# Shaping a Minibinder for the WGR Domain of Chicken PARP1

The binder covers a surface of strands, loops and a short stretch of helix on the WGR domain of chicken poly [ADP-ribose] polymerase 1 (PARP1). Basic side chains lie beside exposed hydrophobic ones here.

Target sequence: SAHVFEKGGKIFSATLGLVDIVKGTNSYYKLQLLEDDRESRYWVFRSWGRVGTVIGSNKLEQMPSKEDAVEHFLNLYEEKTGNSWHSKNFTKYPKKF

Starting binder, 63 residues: PSELDRIFLQIGAAMNRIIDIIFNALARAGKYSKQMIDNGRDKAHERVDDFLADLLLEFEKLQ

Co-folded model of the target and the binder:
């Protein structure tokens, strides 16, 4: 009943990985902006955990508007990666996705 | 899922309920913005998951 939001040729979905070779761990972080198939309703979906374990959580957060949903998605992406969603180049930062 | 997996998931749920109780109380106190409460709650949940994943890995080494 919902789909991943798409605008201006960009699909608002990110699947991020973070490998820690010293600890031998592989963490994932999935982030999506979802739009209702019929109504003007928006959600930001997050899913995170460790590959190879059952440990992880998700959060589905309904947003007050499209604009708020976009802002929240952009903020989360930048928090987790250190990169702007709009940037042409991706820079990997220590301890970030 | 293994018995160990089930135990850790139950522990995680309990810890997250405690976190929510704490942050809900802080929200009712009215000293913090909604954004501050939401951000803190999110980080606390993430830290709980990280801790449990690390601990589960240590327990799996004993087998």
């Amino acid at each position: 009943s919902a789909h991943v939001f798409e605008k201006g040729g960009k699909i608002f979905s990110a699947t991020l990985g973070l490998v820690d070779i010293v600890k031998g761990t592989n963490s994932y972080y999935k982030l999506q902006l979802l739009e209702d198939d019929r109504e003007s309703r928006y959600w930001v979906f997050r899913s995170w955990g460790r590959v190879g374990t059952v440990i992880g959580s998700n959060k589905l957060e309904q947003m007050p508007s499209k604009e708020d949903a976009v802002e929240h998605f952009l903020n989360l992406y930048e928090e987790k990666t250190g990169n702007s969603w709009h940037s042409k180049n991706f820079t990997k930062y220590p301890k970030k996705f | 899922p293994s018995e160990l997996d089930r135990i850790f998931l139950q522990i995680g749920a309990a810890m997250n309920r405690i976190i929510d109780i704490i942050f809900n109380a802080l929200a009712r106190a009215g000293k913090y913005s909604k954004q501050m409460i939401d951000n803190g709650r999110d980080k606390a949940h993430e830290r709980v998951d990280d801790f449990l994943a690390d601990l589960l890995l240590e327990f799996e080494k004993l087998q």

The binder's second helix makes most of the contacts, including salt bridges to the target's Lys23, Arg46, Arg50, Lys59, Glu79 and Lys80. Its first helix rests against the target loop bearing Val54 and Ile55.

All structures and effects on binding here are computed predictions, not measurements. Each design mutates the baseline, meaning the best binder so far.

## 1. Asp42 to Glu

Asp42, in helix 2, forms salt bridges with the target's Arg46 and Lys59. Put simply, changing it to Glu is predicted to make the binder stick far less tightly. No reliable binding arrangement emerges. Since the charge is conserved, side-chain length probably matters here.

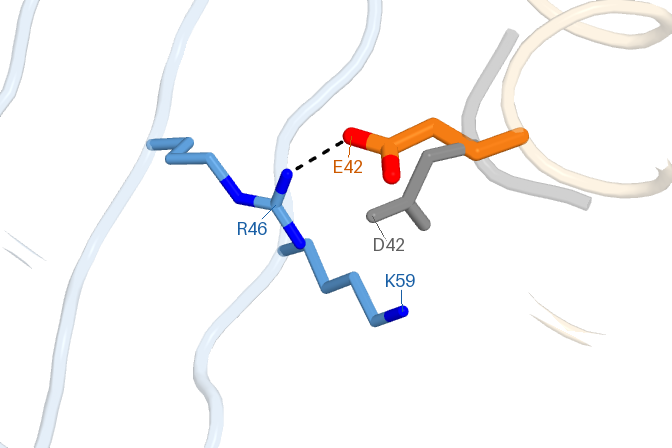
Asp42 to Glu beside target Arg46 and Lys59, with the old side chain gray, the new one orange and target residues blue. The close-ups each come from a single predicted structure, whose polar contacts are dashed; only those that persist from model to model count as bonds in the text.

## 2. Leu56 to Gln

Leu56, in helix 2, lies against the target's Ile55. The Gln variant loses much of its predicted affinity. Its position on the target becomes uncertain, plausibly because a polar amide is a poor partner for isoleucine.

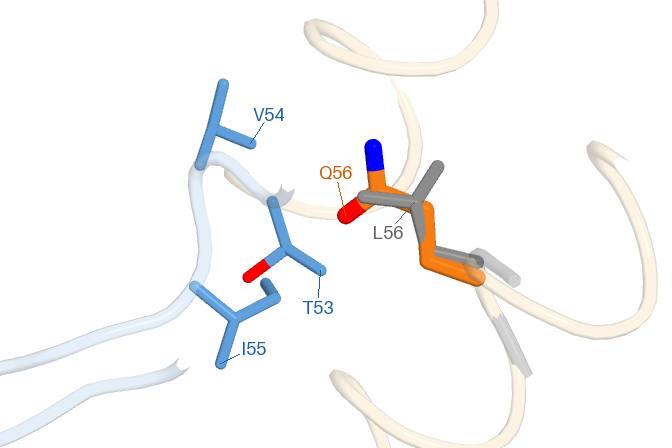
Leu56 to Gln near target Thr53, Val54 and Ile55.

## 3. Leu57 to Gln

Leu57, in helix 2, only grazes the target's Lys23 and Thr25. Mutation to Gln stabilizes the modelled complex and joins the baseline. Gln57 hydrogen-bonds to target Arg50 and rests against target Thr53. This polar pairing apparently outweighs a lost contact between binder Leu52 and target Ile55.

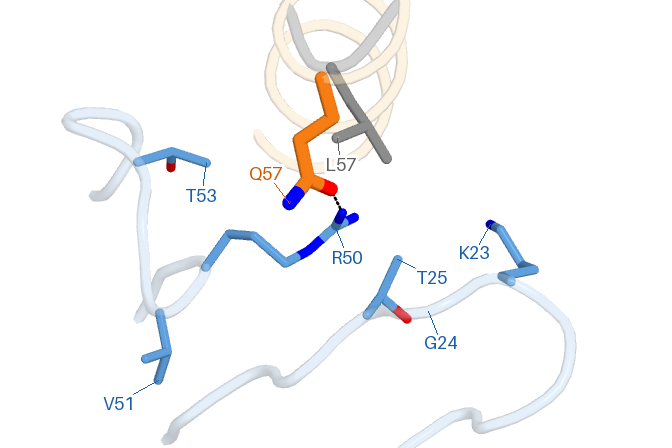
Leu57 to Gln among target Lys23, Thr25, Arg50 and Thr53.

## 4. Asp5 to Leu

Asp5, in helix 1, sits against the target's Val54. With Leu here, the binder is expected to hold on far more weakly. No dependable complex is obtained, so contacts cannot explain why a hydrophobic residue fares so poorly beside valine.

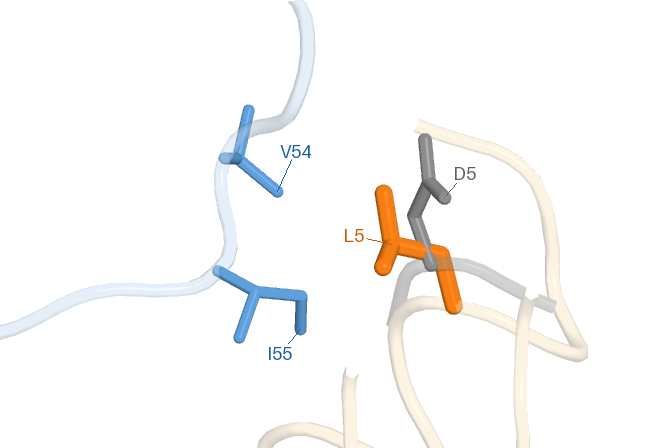
Asp5 to Leu near target Val54 and Ile55.

## 5. Lys43 to Arg

Lys43, in helix 2, forms a salt bridge with the target's Glu79. The Arg variant roughly keeps its predicted affinity, and the baseline stands. Arg43 scarcely reaches Glu79, and a bridge from binder Asp50 to target Arg50 also disappears, suggesting that neither pairing contributes much.

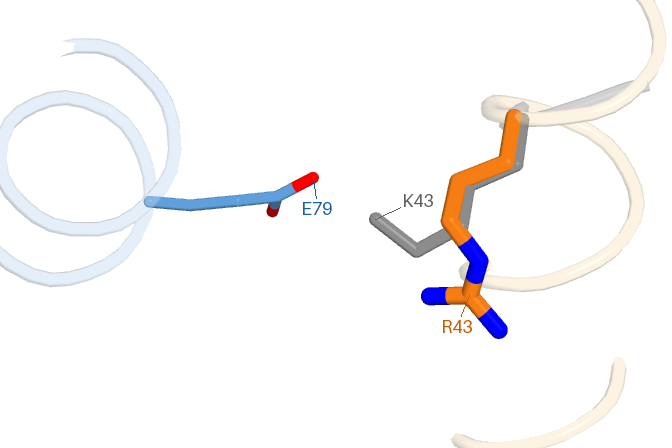
Lys43 to Arg beside target Glu79.

## 6. Phe8 to Ile, Lys43 to Tyr and His45 to Lys

In the baseline, Phe8 of helix 1 brushes target Ile55. In helix 2, Lys43 pairs with target Glu79, while His45 has no lasting partner. Together, the mutations destabilize the modelled complex.

Ile8 still brushes Ile55, but neither Tyr43 nor Lys45 engages the target steadily. Binder Asp49 and Leu56 slip off Ile55, and binder Asp50 loses its bridge. These losses may outweigh new contacts with target Trp48 and Lys23, though no single mutation can be blamed.

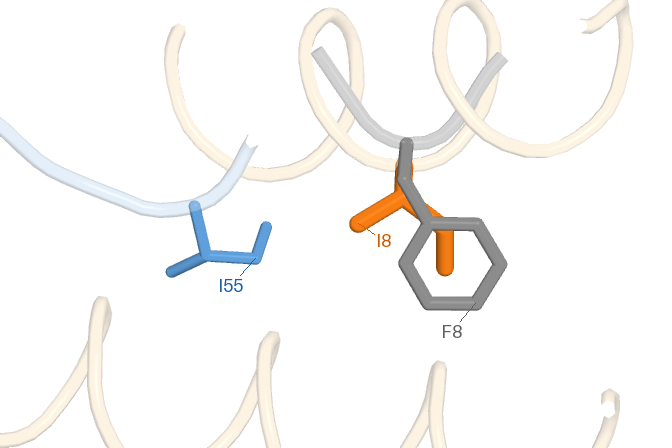
Phe8 to Ile beside target Ile55.

## 7. Asn39 to Asp

Asn39, in helix 2, makes no persistent contact with the target. Changing it to Asp makes predicted binding slightly tighter, and the mutation is kept. Asp39 also lacks a steady partner, and binder Lys43 loses its bridge to target Glu79. The contacts do not explain this small gain.

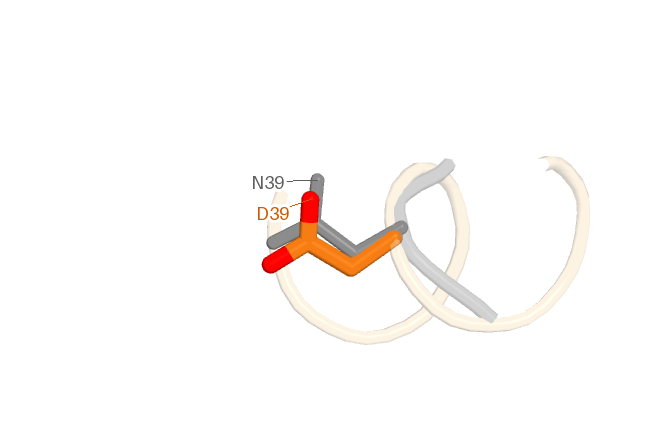
Asn39 to Asp, with no target residue close enough to draw.

## 8. Ala53 to Gln

Ala53, in helix 2, nestles against the target's Arg50 and Ile55. The Gln variant suffers a large loss of predicted affinity. Yet Gln53 adds contact with target Gly49 and hydrogen-bonds to target Thr53 and the Arg50 backbone. Among other shifts, binder Asp49 leaves Ile55 and binder Gln57 leaves Thr53. The larger side chain probably disturbs a close fit, despite its extra bonds.

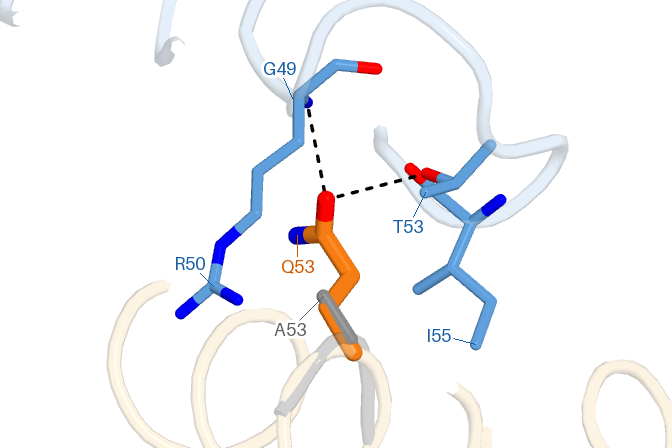
Ala53 to Gln among target Gly49, Arg50, Thr53 and Ile55.

## 9. Asp54 to Tyr

Asp54, in helix 2, forms salt bridges with the target's Lys23 and Arg50. Mutation to Tyr destabilizes the computed complex. The uncharged ring only skims Arg50, so losing both bridges is the likely cause.

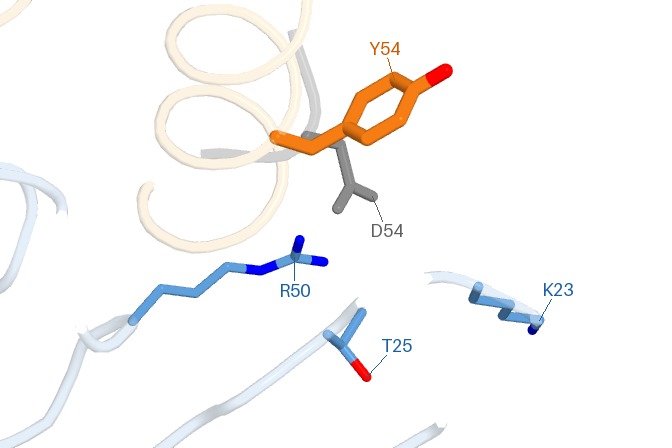
Asp54 to Tyr near target Lys23, Thr25 and Arg50.

## 10. Gln57 to Leu

Gln57 hydrogen-bonds to target Arg50 and touches target Thr53. Put simply, restoring Leu is predicted to loosen the binder's hold. Leu57 makes only glancing contact with target Thr25 and Arg50, and binder Leu56 leaves target Ile55, although binder Lys43 regains its bridge. This supports the value of the amide's hydrogen bond.

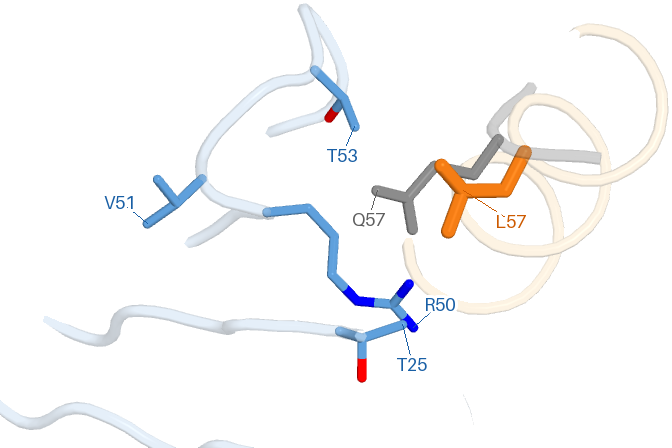
Gln57 to Leu near target Thr25, Arg50, Val51 and Thr53.

## 11. Ala53 to Asp

Ala53 sets its methyl group against target Arg50 and Ile55. The Asp variant loses predicted affinity sharply and cannot be placed reliably on the target. Despite the nearby arginine, the site seems too cramped for it, and burying a charge beside isoleucine may add to the cost.

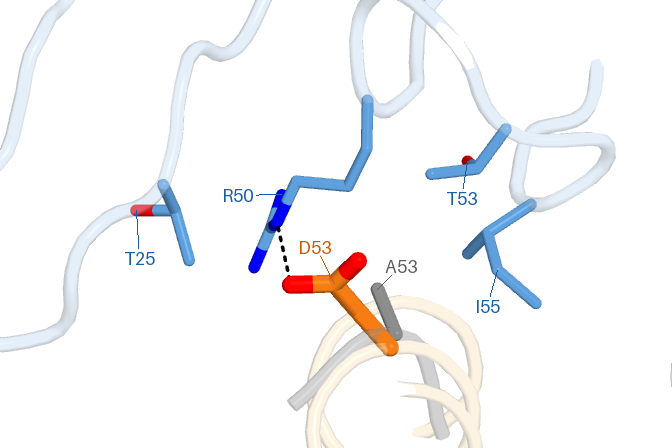
Ala53 to Asp among target Thr25, Arg50, Thr53 and Ile55.

## 12. Gln10 to Arg, Gly12 to Lys and Glu60 to Lys

Gln10 and Gly12 in helix 1, and Glu60 in helix 2, all lack steady target contacts. The combined mutations stabilize the modelled complex, and all three enter the baseline.

Lys12 hydrogen-bonds to target Ser57 and the backbone of target Gly56, while Arg10 and Lys60 find no lasting partner. The new bonds may help, as may altered charge or a steadier helix without glycine, but this design cannot separate the contributions.

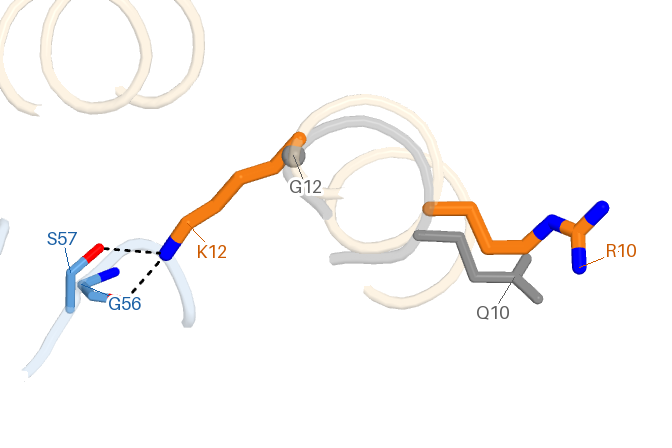
Gly12 to Lys and Gln10 to Arg, with target Gly56 and Ser57.

## 13. Leu9 to Glu, Lys12 to Glu and Gln57 to Glu

Leu9, in helix 1, leans on target Val54. Lys12 bonds to target Gly56 and Ser57, and Gln57 to target Arg50. With Glu at all three positions, the binder is predicted to stick less tightly.

Glu9 still touches Val54, Glu12 keeps only the Ser57 bond, and Glu57 forms a salt bridge with Arg50. The lost backbone bond or the charge beside valine could be responsible, but neither is tested alone.

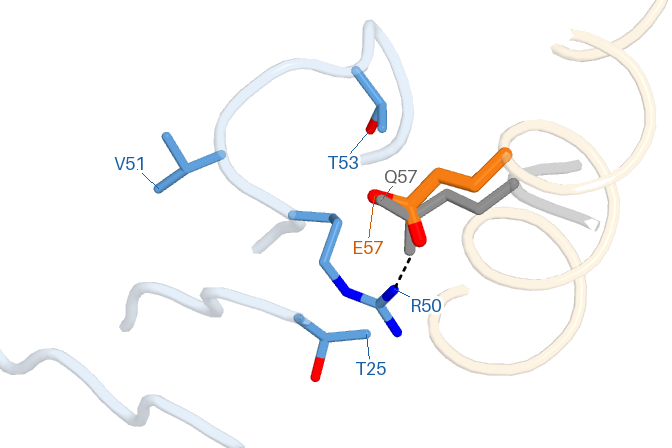
Gln57 to Glu near target Thr25, Arg50, Val51 and Thr53.

## 14. Asp42 to Glu, Ala53 to Arg and Asp54 to Thr

Asp42 pairs with target Arg46 and Lys59, Ala53 fits against target Arg50 and Ile55, and Asp54 pairs with target Lys23 and Arg50. The triple variant shows a steep fall in predicted affinity, with no trustworthy bound structure. Glu42 alone is damaging in design 1, and bulk at position 53 and lost charge at 54 plausibly compound the harm.

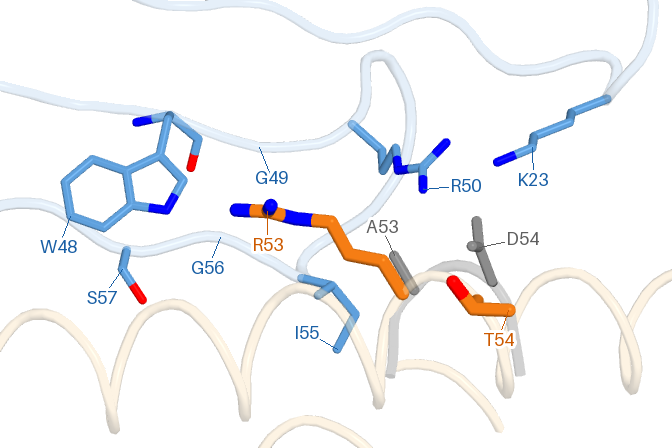
Ala53 to Arg and Asp54 to Thr near target Lys23, Trp48, Arg50 and Ile55.

## 15. Asp54 to Glu

Asp54 bridges both Lys23 and Arg50 of the target. Lengthening it to Glu destabilizes the predicted complex. Glu54 retains only the Arg50 bridge, which suggests that the shorter side chain positions its charge to serve both partners.

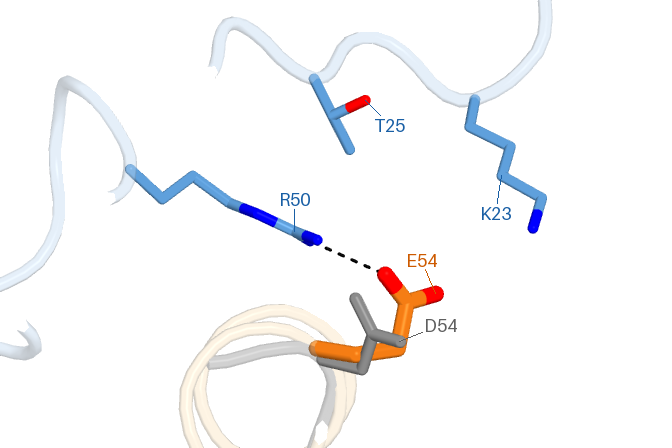
Asp54 to Glu near target Lys23, Thr25 and Arg50.

## What the target wants from a binder

The best binder overall is design 12, which carries Gln10 to Arg, Gly12 to Lys, Asn39 to Asp, Leu57 to Gln and Glu60 to Lys. Its interface is modelled with confidence, and its predicted binding is far better than that of the starting binder.

Final sequence: PSELDRIFLRIKAAMNRIIDIIFNALARAGKYSKQMIDDGRDKAHERVDDFLADLLQEFKKLQ

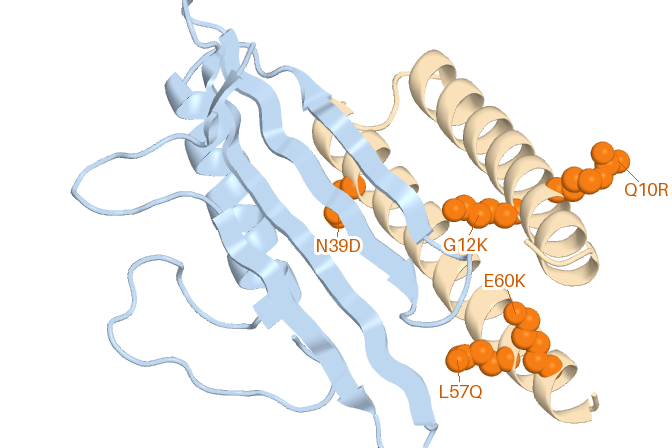
The final complex, with the target pale blue, the binder pale orange and side chains that differ from the start as orange spheres.

The predictions favor short acidic side chains facing the target's basic residues: Asp42 for Arg46 and Lys59, and Asp54 for Lys23 and Arg50. Around target Ile55, they favor a small Ala53 and a hydrophobic Leu56, with polar Gln57 bonding to target Arg50. In helix 1, they favor keeping Asp5 beside target Val54, while support for Leu9 and Lys12 comes only from combined mutations. Binder Glu46 and Asp49 both contact target Trp48 but remain untested.

The predictions argue against enlarging position 53, making position 56 polar, lengthening Asp42 or Asp54, and removing the charge at 54. On this surface, a matching charge appears to work best when the side chain's length also fits.